Scientist: The target is a DUF5753 domain-containing protein from Nocardiopsis: MRPADHIRIYESQFVPGLLQTEEYAREIISGGVETDLVTEQRIEARLQRQKRLDRDHDMRMWVILDEAAVRRPIGGKARGREIMRGQIRRLIEFCRDYDNITLQIIPFEVGAHAAEAGSFTLLRYSEFELADLLYLEQLTDGEIVDRRSVVEAYTKAMTRLSVAAATPDETLEMLEGMLEDLEKD

The starting nanobody, numbered sequentially along its chain: QVQLVESGGGLAQAGGSLRLSCAASGRISRIIAMAWFRQPPGKEREFVAAGNWLDGTAYYADSVKGRFTISRDNAKNTVYLQMNSLKPEDTAVYYCAAAGRPFVTKSEDYKYWGQGTQVTVSS

Here is the predicted structure of the unmutated complex.
Amino acid sequence: MRPADHIRIYESQFVPGLLQTEEYAREIISGGVETDLVTEQRIEARLQRQKRLDRDHDMRMWVILDEAAVRRPIGGKARGREIMRGQIRRLIEFCRDYDNITLQIIPFEVGAHAAEAGSFTLLRYSEFELADLLYLEQLTDGEIVDRRSVVEAYTKAMTRLSVAAATPDETLEMLEGMLEDLEKD
Amino acid sequence: QVQLVESGGGLAQAGGSLRLSCAASGRISRIIAMAWFRQPPGKEREFVAAGNWLDGTAYYADSVKGRFTISRDNAKNTVYLQMNSLKPEDTAVYYCAAAGRPFVTKSEDYKYWGQGTQVTVSS
């Protein structure tokens, strides 16, 4: 199956899987416990999808993160600073080195915003003249939605989020400040 | 840094057409809006058209609606302005501009600018 050529993501709580470091992804998938073969296979699959990001220069990503997603200390008190330090460095690399990824952060001070329903992903397959698809990942399942009115509502929400968010330049500055704080101890 | 290079300007007769191009390079992930502005002889620079770089939504000044179309080629990182039904009052230097925010139509909201390309429309 051909992958989407344009991916638009809003995440309210976590860094999206395509942008996760291995240590961050391991904590999310395993819940911080020793892993079994199935869990290791899930981690491997996530990391393999990320390698497509490096190879697919025609794929564009537009990612908007709530500040909470970059502040939550994945790994808790014991490992959270180390894991988040690595994760923030990776996000900075995406901002600096990847011309196909646009990243914005919605600062806490914005308050209310358009995406009350939580995180979502919009997928575009321009080569096939298909309508955009919406993917909603929930605790127990994921749902693909192709109903035009619903997809259009989330498209408008993405636009409102982008207006509310820091610019890509401001987002990089925020991330650099967060990294500096984490390295300071 | 983002660099913008315009091309495609020149002479046209009234009622004719021209197509402008703006190639973007550098840190293009910093771009959310791409726009065209123009500066007629002896006048202030004015908004012509803008598009969201990432989703393709477009906006036009009233004076060009229905005649001008903005579009994008993702593979070439290039924005186009198709100008149809040209009028002598469309004569101007046309500038490409880029910003890190959507839905901006004022020149002060645009951080990156090209050098401009001349369009002259004769009667």

Colleague: All the structures and effects on binding here are computed, not measured in experiments.

Scientist: What does Ala33Gly/Val104Leu do, in the nanobody's CDR1 and CDR3?

Colleague: Predicted affinity is higher, so this mutant becomes the parent. Neither position touches the target steadily, before or after. Elsewhere, binder Asp55 gains packing against target Trp62, while binder Pro102 and Tyr112 lose contact with target Ser162 and Asp169, respectively. These shifts don't clearly explain the gain.

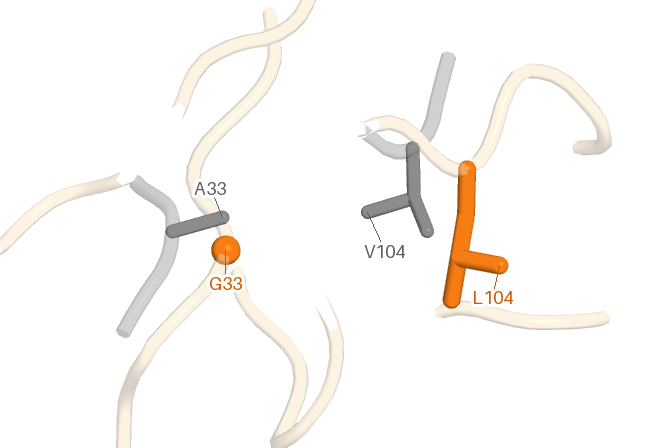
Ala33Gly/Val104Leu, with old side chains gray and new ones orange; target residues, blue in close-ups, are too distant to draw here. Here and below, any dashes link polar atoms that lie close in one sampled model; the discussion ignores those that don't recur across predictions.

Scientist: And Leu54Arg/Pro102Val, in CDR2 and CDR3?

Colleague: Predicted affinity is far lower. In the parent, Leu54 rests on the target's strand residues Trp62 and Thr102, and Pro102 on its helical Val163. The mutant has no reliable placement. A positive charge near target Arg60 could be unfavorable, as could losing proline's rigidity.

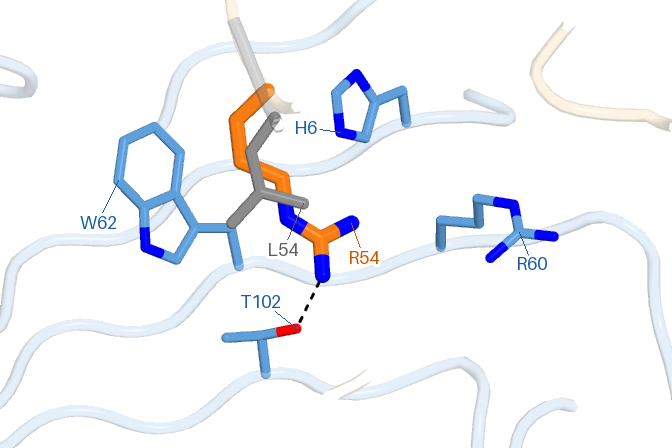
Leu54Arg with target His6, Arg60, Trp62 and Thr102.

Scientist: What about Ile32Leu/Leu54Thr, in CDR1 and CDR2?

Colleague: This mutant has much lower predicted affinity. Leu32 keeps isoleucine's contacts with target Thr102, Gln104 and Pro168 and adds Trp62. The shorter Thr54 still meets Trp62 but no longer Thr102, and binder Phe103 comes off target Val163. The packing may be sensitive to shape, though neither mutation can be singled out.

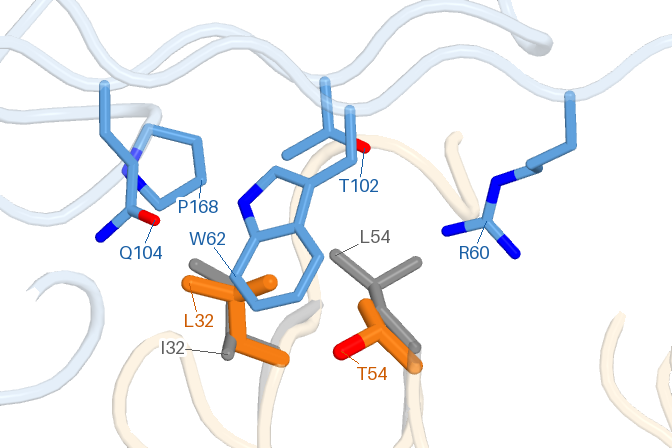
Ile32Leu/Leu54Thr with target Arg60, Trp62, Thr102, Gln104 and Pro168.

Scientist: How does Arg30Gly/Ile32Gly fare, both in CDR1?

Colleague: Predicted affinity drops sharply, and the complex cannot be modelled with confidence. Glycines remove both Arg30's salt bridge to target Asp169 and Ile32's packing. They may also leave the loop too flexible.

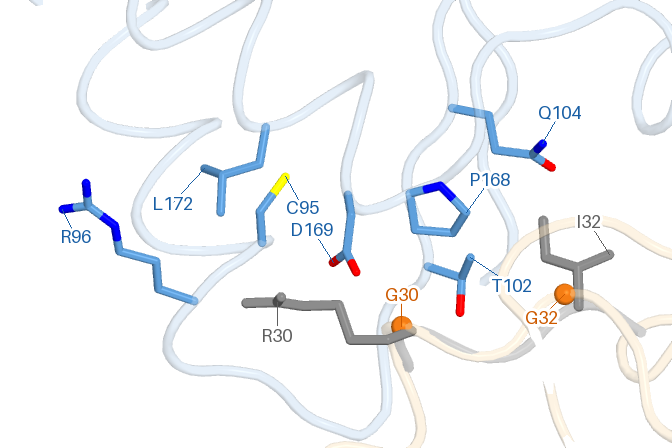
Arg30Gly/Ile32Gly with target residues including Thr102, Gln104, Pro168 and Asp169.

Scientist: What happens with Pro102Trp/Phe103Thr in CDR3?

Colleague: Predicted affinity is lower. The original pair covers the target helix carrying Thr159 and Val163. Despite its size, Trp102 only grazes those residues, and Thr103 makes no lasting contact. Moving the aromatic ring one position along apparently fails to replace that packing.

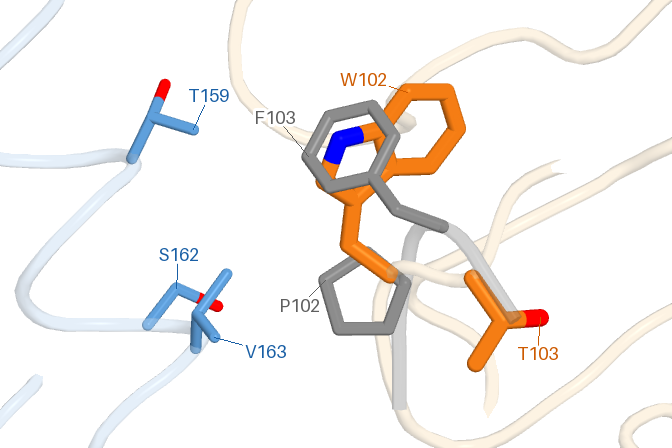
Pro102Trp/Phe103Thr with target Thr159, Ser162 and Val163.

Scientist: And Ile32Ala/Pro102Ile?

Colleague: It comes out lower in predicted affinity. Ile102 lies against target Val163 as proline did, but Ala32 loses steady contact altogether. Binder Asp55 also leaves target Trp62, and binder Phe103 leaves Val163. Alanine may be too short, although the CDR3 mutation could contribute.

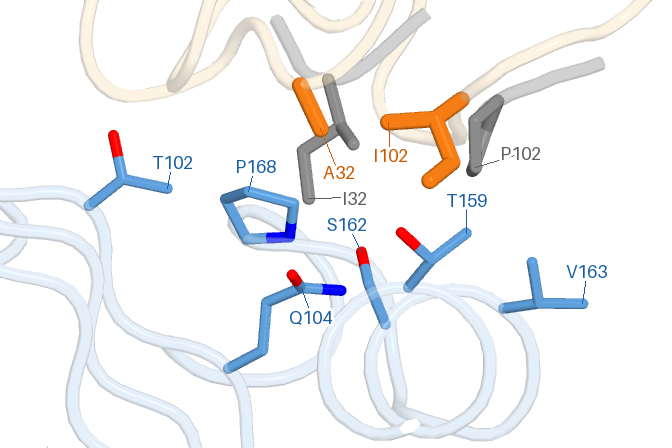
Ile32Ala/Pro102Ile with target Thr102, Gln104, Thr159, Ser162, Val163 and Pro168.

Scientist: What does Ile28Thr do in CDR1?

Colleague: Predicted affinity is essentially unchanged, and the parent stays. Isoleucine only brushes target Arg60 and Asp99, and threonine only Asp99. Binder Ile32 loses its contact with target Thr102 at no evident cost. Position 28 seems peripheral enough to accept a small polar residue.

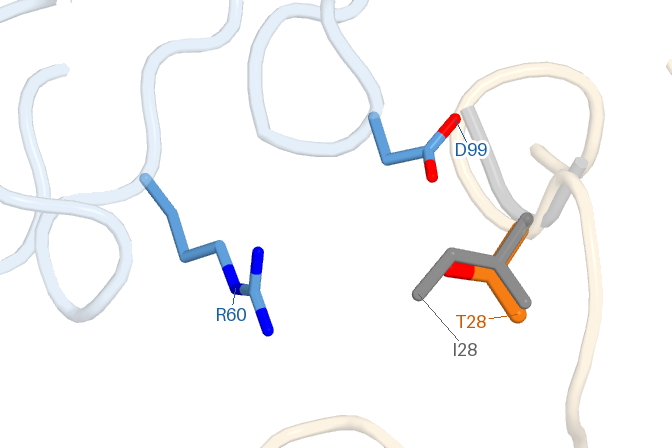
Ile28Thr with target Arg60 and Asp99.

Scientist: How about Ile32Val?

Colleague: Predicted affinity is higher, making this the new parent. Valine keeps the packing on target Pro168 and gives up Thr102 and Gln104, while binder Pro102 regains target Ser162. Trimming one carbon may let the neighboring loops settle better while preserving a branched, nonpolar contact.

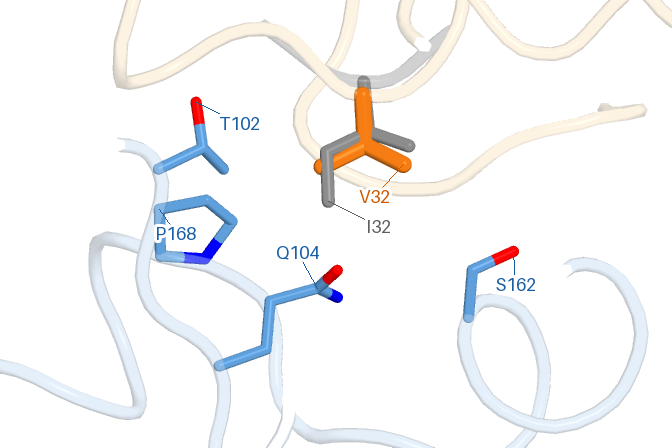
Ile32Val with target Thr102, Gln104, Ser162 and Pro168.

Scientist: What comes of Gly26Arg/Asn52Asp, in CDR1 and CDR2?

Colleague: Predicted affinity is much lower. Arg26, like glycine, scarcely reaches target Asp99. Asn52 had a hydrogen bond to target Ser162, whereas Asp52 merely skims Trp62 and Thr159. Binder Leu54 and Pro102 also lose packing on target Thr102 and Ser162, respectively. Replacing a bonded amide with an unpaired charge is a plausible cause, but losing glycine may matter too.

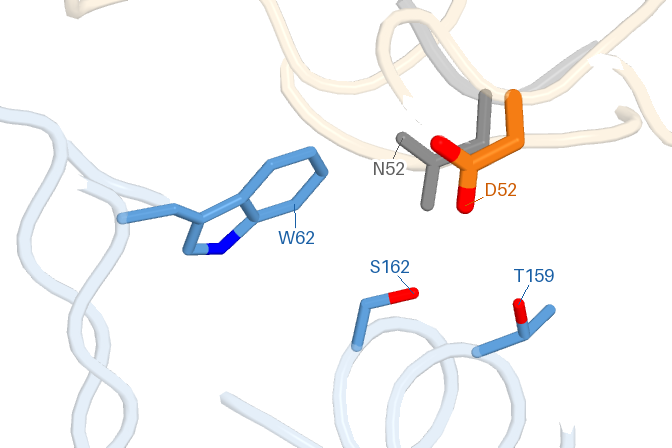
Asn52Asp with target Trp62, Thr159 and Ser162.

Scientist: And Gly26Ser/Thr57Phe, in the same loops?

Colleague: Here predicted affinity falls a long way. Ser26 loses glycine's faint contact with target Asp99. Phe57 lies against target Thr155, Lys156 and Thr159, where threonine hardly touched Thr159, so the contacts don't explain the loss. Both mutants that replace Gly26 fare badly, hinting that the backbone needs glycine's freedom there.

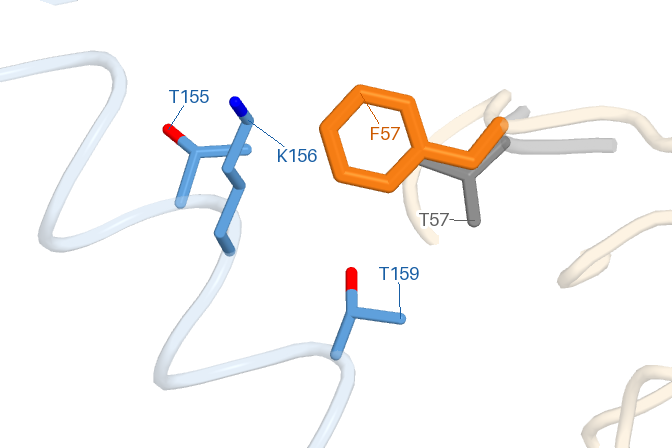
Thr57Phe with target Thr155, Lys156 and Thr159.

Scientist: What about Leu54Asn/Thr57Ser in CDR2?

Colleague: Predicted affinity stays about level, so the parent is retained. Asn54 holds on to target Trp62 but loses Thr102, and Ser57 grazes Thr159 as threonine did. At least in this pairing, position 54 need not be hydrophobic.

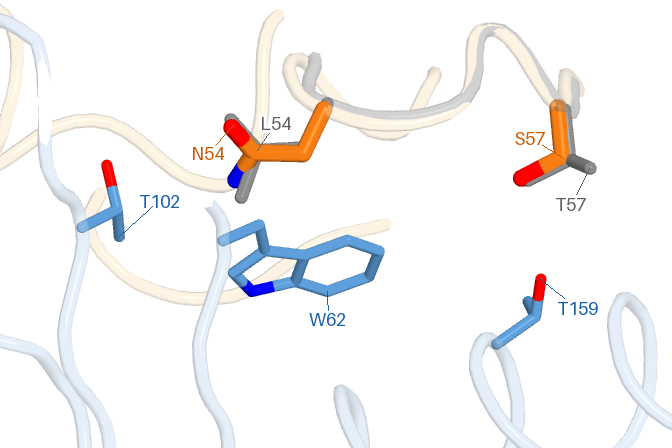
Leu54Asn/Thr57Ser with target Trp62, Thr102 and Thr159.

Scientist: How does Arg30Ser/Gly100His do, in CDR1 and CDR3?

Colleague: Far lower predicted affinity results, with no dependable binding geometry. Serine cannot reproduce Arg30's salt bridge to target Asp169. Gly100 sits lightly against target Gln104, Thr167 and Pro168, where histidine might not fit. Either could be responsible.

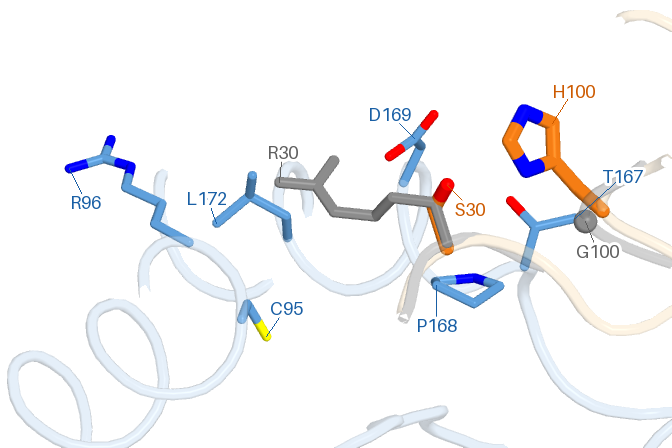
Arg30Ser/Gly100His with target residues including Thr167, Pro168 and Asp169.

Scientist: And Ser29Asn/Lys111Asp, also in CDR1 and CDR3?

Colleague: Predicted affinity is higher, and this mutant takes over as parent. Ser29 made a backbone hydrogen bond to target Thr102. Asn29 instead hydrogen-bonds to the backbone of target Cys95, Tyr98 and Ile101, while still packing on Asp99. An amide can both donate and accept hydrogen bonds, which suits this stretch between helix and strand. Lys111 was only weakly touching target Asp169, and Asp111 has no steady contact. Binder Thr57 also settles onto target Thr159. Asn29 looks the likelier contributor, but it is not isolated.

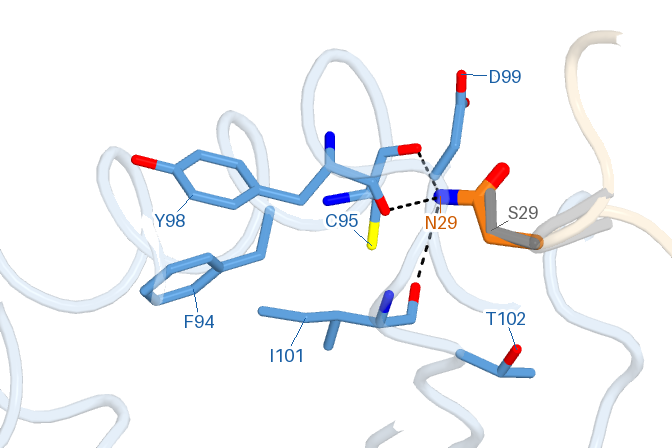
Ser29Asn with target Phe94, Cys95, Tyr98, Asp99, Ile101 and Thr102.

Scientist: What does Leu54Tyr do?

Colleague: Predicted affinity is lower. Tyrosine retains the packing on target Trp62 and Thr102, and adds hydrogen bonds to Arg60 and Thr102 plus a backbone one to Arg124. However, binder Asp55 and Thr57 lose their packing on target Trp62 and Thr159, and framework Arg72 approaches the like-charged target Arg60. The larger ring may displace CDR2 at a cost the new bonds cannot repay.

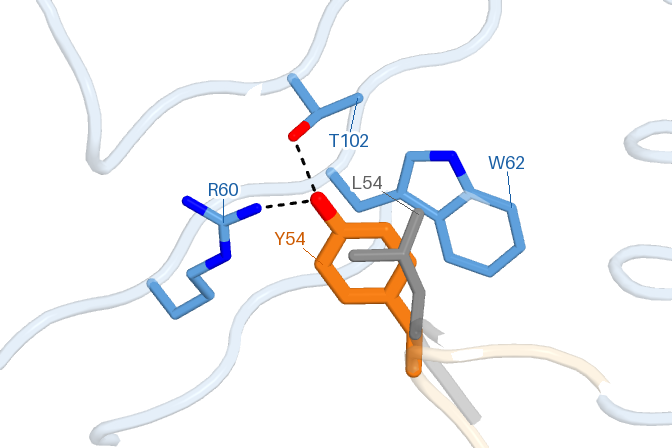
Leu54Tyr with target Arg60, Trp62 and Thr102.

Scientist: What about Ile28Asn/Arg101His, in CDR1 and CDR3?

Colleague: Predicted affinity is far lower, and the nanobody's position becomes uncertain. In the parent, Arg101 lies along target Thr167 and forms a salt bridge with Glu170. Histidine is shorter and mostly uncharged. Since the lightly engaged position 28 accepted threonine, losing arginine is the stronger suspect.

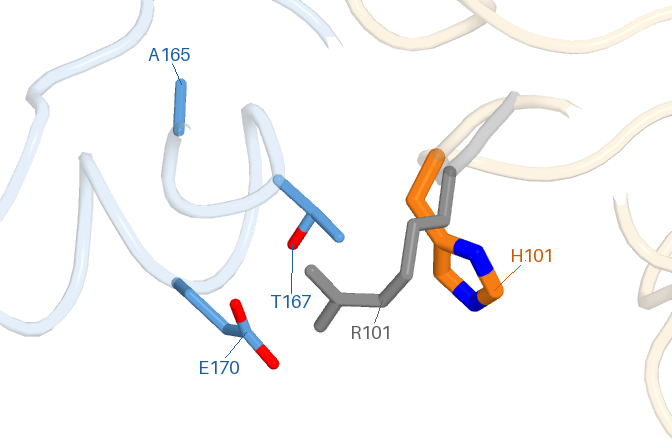
Arg101His laid onto the parent's pose, with target Ala165, Thr167 and Glu170.

Scientist: And Asn29Ser/Val32Ile in CDR1?

Colleague: These reversions give lower predicted affinity. Ser29 trades asparagine's hydrogen bonds for the earlier backbone bond to target Thr102. Ile32 again reaches target Thr102 and Gln104, and binder Thr57 loses its packing on target Thr159. Asp111 remains, so the result supports Asn29 and Val32 as a pair without separating their effects.

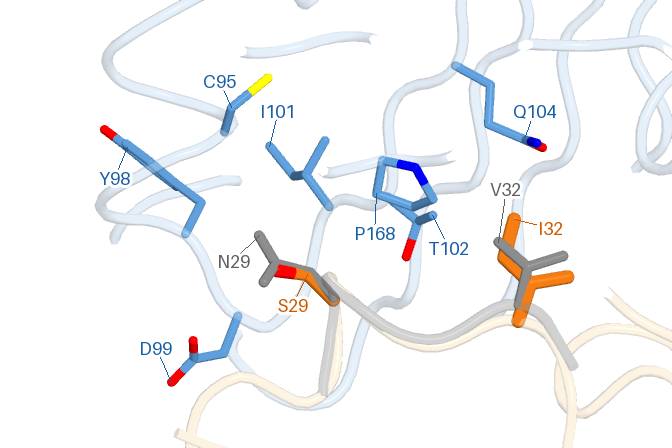
Asn29Ser/Val32Ile with target Cys95, Tyr98, Asp99, Ile101, Thr102, Gln104 and Pro168.

Scientist: How does Arg101Thr fare?

Colleague: Predicted affinity is much lower, and no convincing pose emerges. Threonine has neither arginine's reach along target Thr167 nor its charge to pair with Glu170. As the only mutation, it shows that the modelled complex depends heavily on this position.

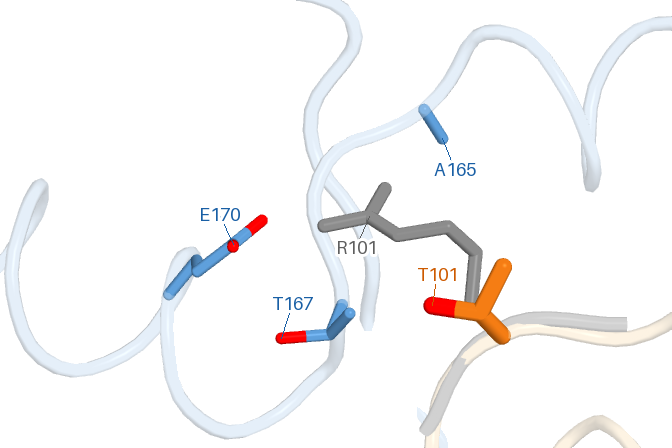
Arg101Thr laid onto the parent's pose, with target Ala165, Thr167 and Glu170.

Scientist: Which design is best overall?

Colleague: The current parent, carrying Ser29Asn/Ile32Val/Ala33Gly/Val104Leu/Lys111Asp. Its predicted affinity is far higher than the starting nanobody's, and its interface is modelled confidently.

Its sequence is: QVQLVESGGGLAQAGGSLRLSCAASGRINRIVGMAWFRQPPGKEREFVAAGNWLDGTAYYADSVKGRFTISRDNAKNTVYLQMNSLKPEDTAVYYCAAAGRPFLTKSEDYDYWGQGTQVTVSS

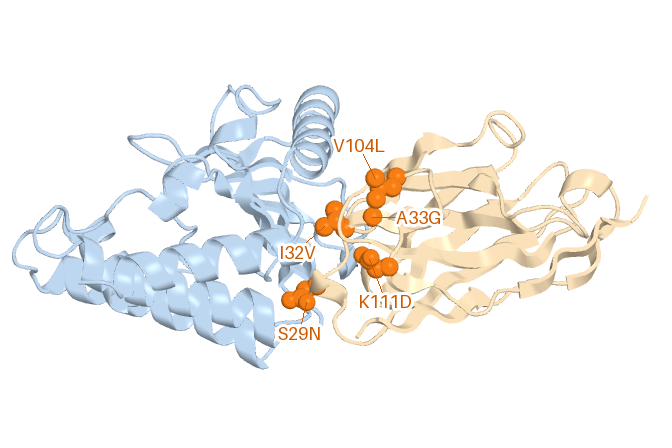
The whole final complex, with the target pale blue, the binder pale orange and side chains that differ from the start as orange spheres.

Scientist: So what does this target want from a binder?

Colleague: The predictions favor a long, positive side chain at binder position 101, where arginine pairs with target Glu170. In CDR1, they favor a compact, branched Val32 against target Pro168, along with the amide of Asn29 bonding to the target backbone around Tyr98. Binder Arg27 adds a salt bridge to target Asp99, though it was never varied.

On the target helix spanning Thr159 to Val163, the favored arrangement has binder Pro102 and Phe103 providing nonpolar packing and neutral Asn52 bonding to Ser162. Against target Trp62, binder position 54 appears to suit a medium-sized, uncharged residue such as leucine or asparagine.

The predictions argue against shortening binder Arg101 or placing tyrosine at 54. With less certainty, because the mutations came in pairs, they also discourage arginine or threonine at 54, leucine or very small residues at 32, a large ring at 57, and replacing binder Gly26, Arg30, Asn52 or Gly100. Extra contacts are no sure route to higher predicted affinity, especially when neighboring residues lose theirs.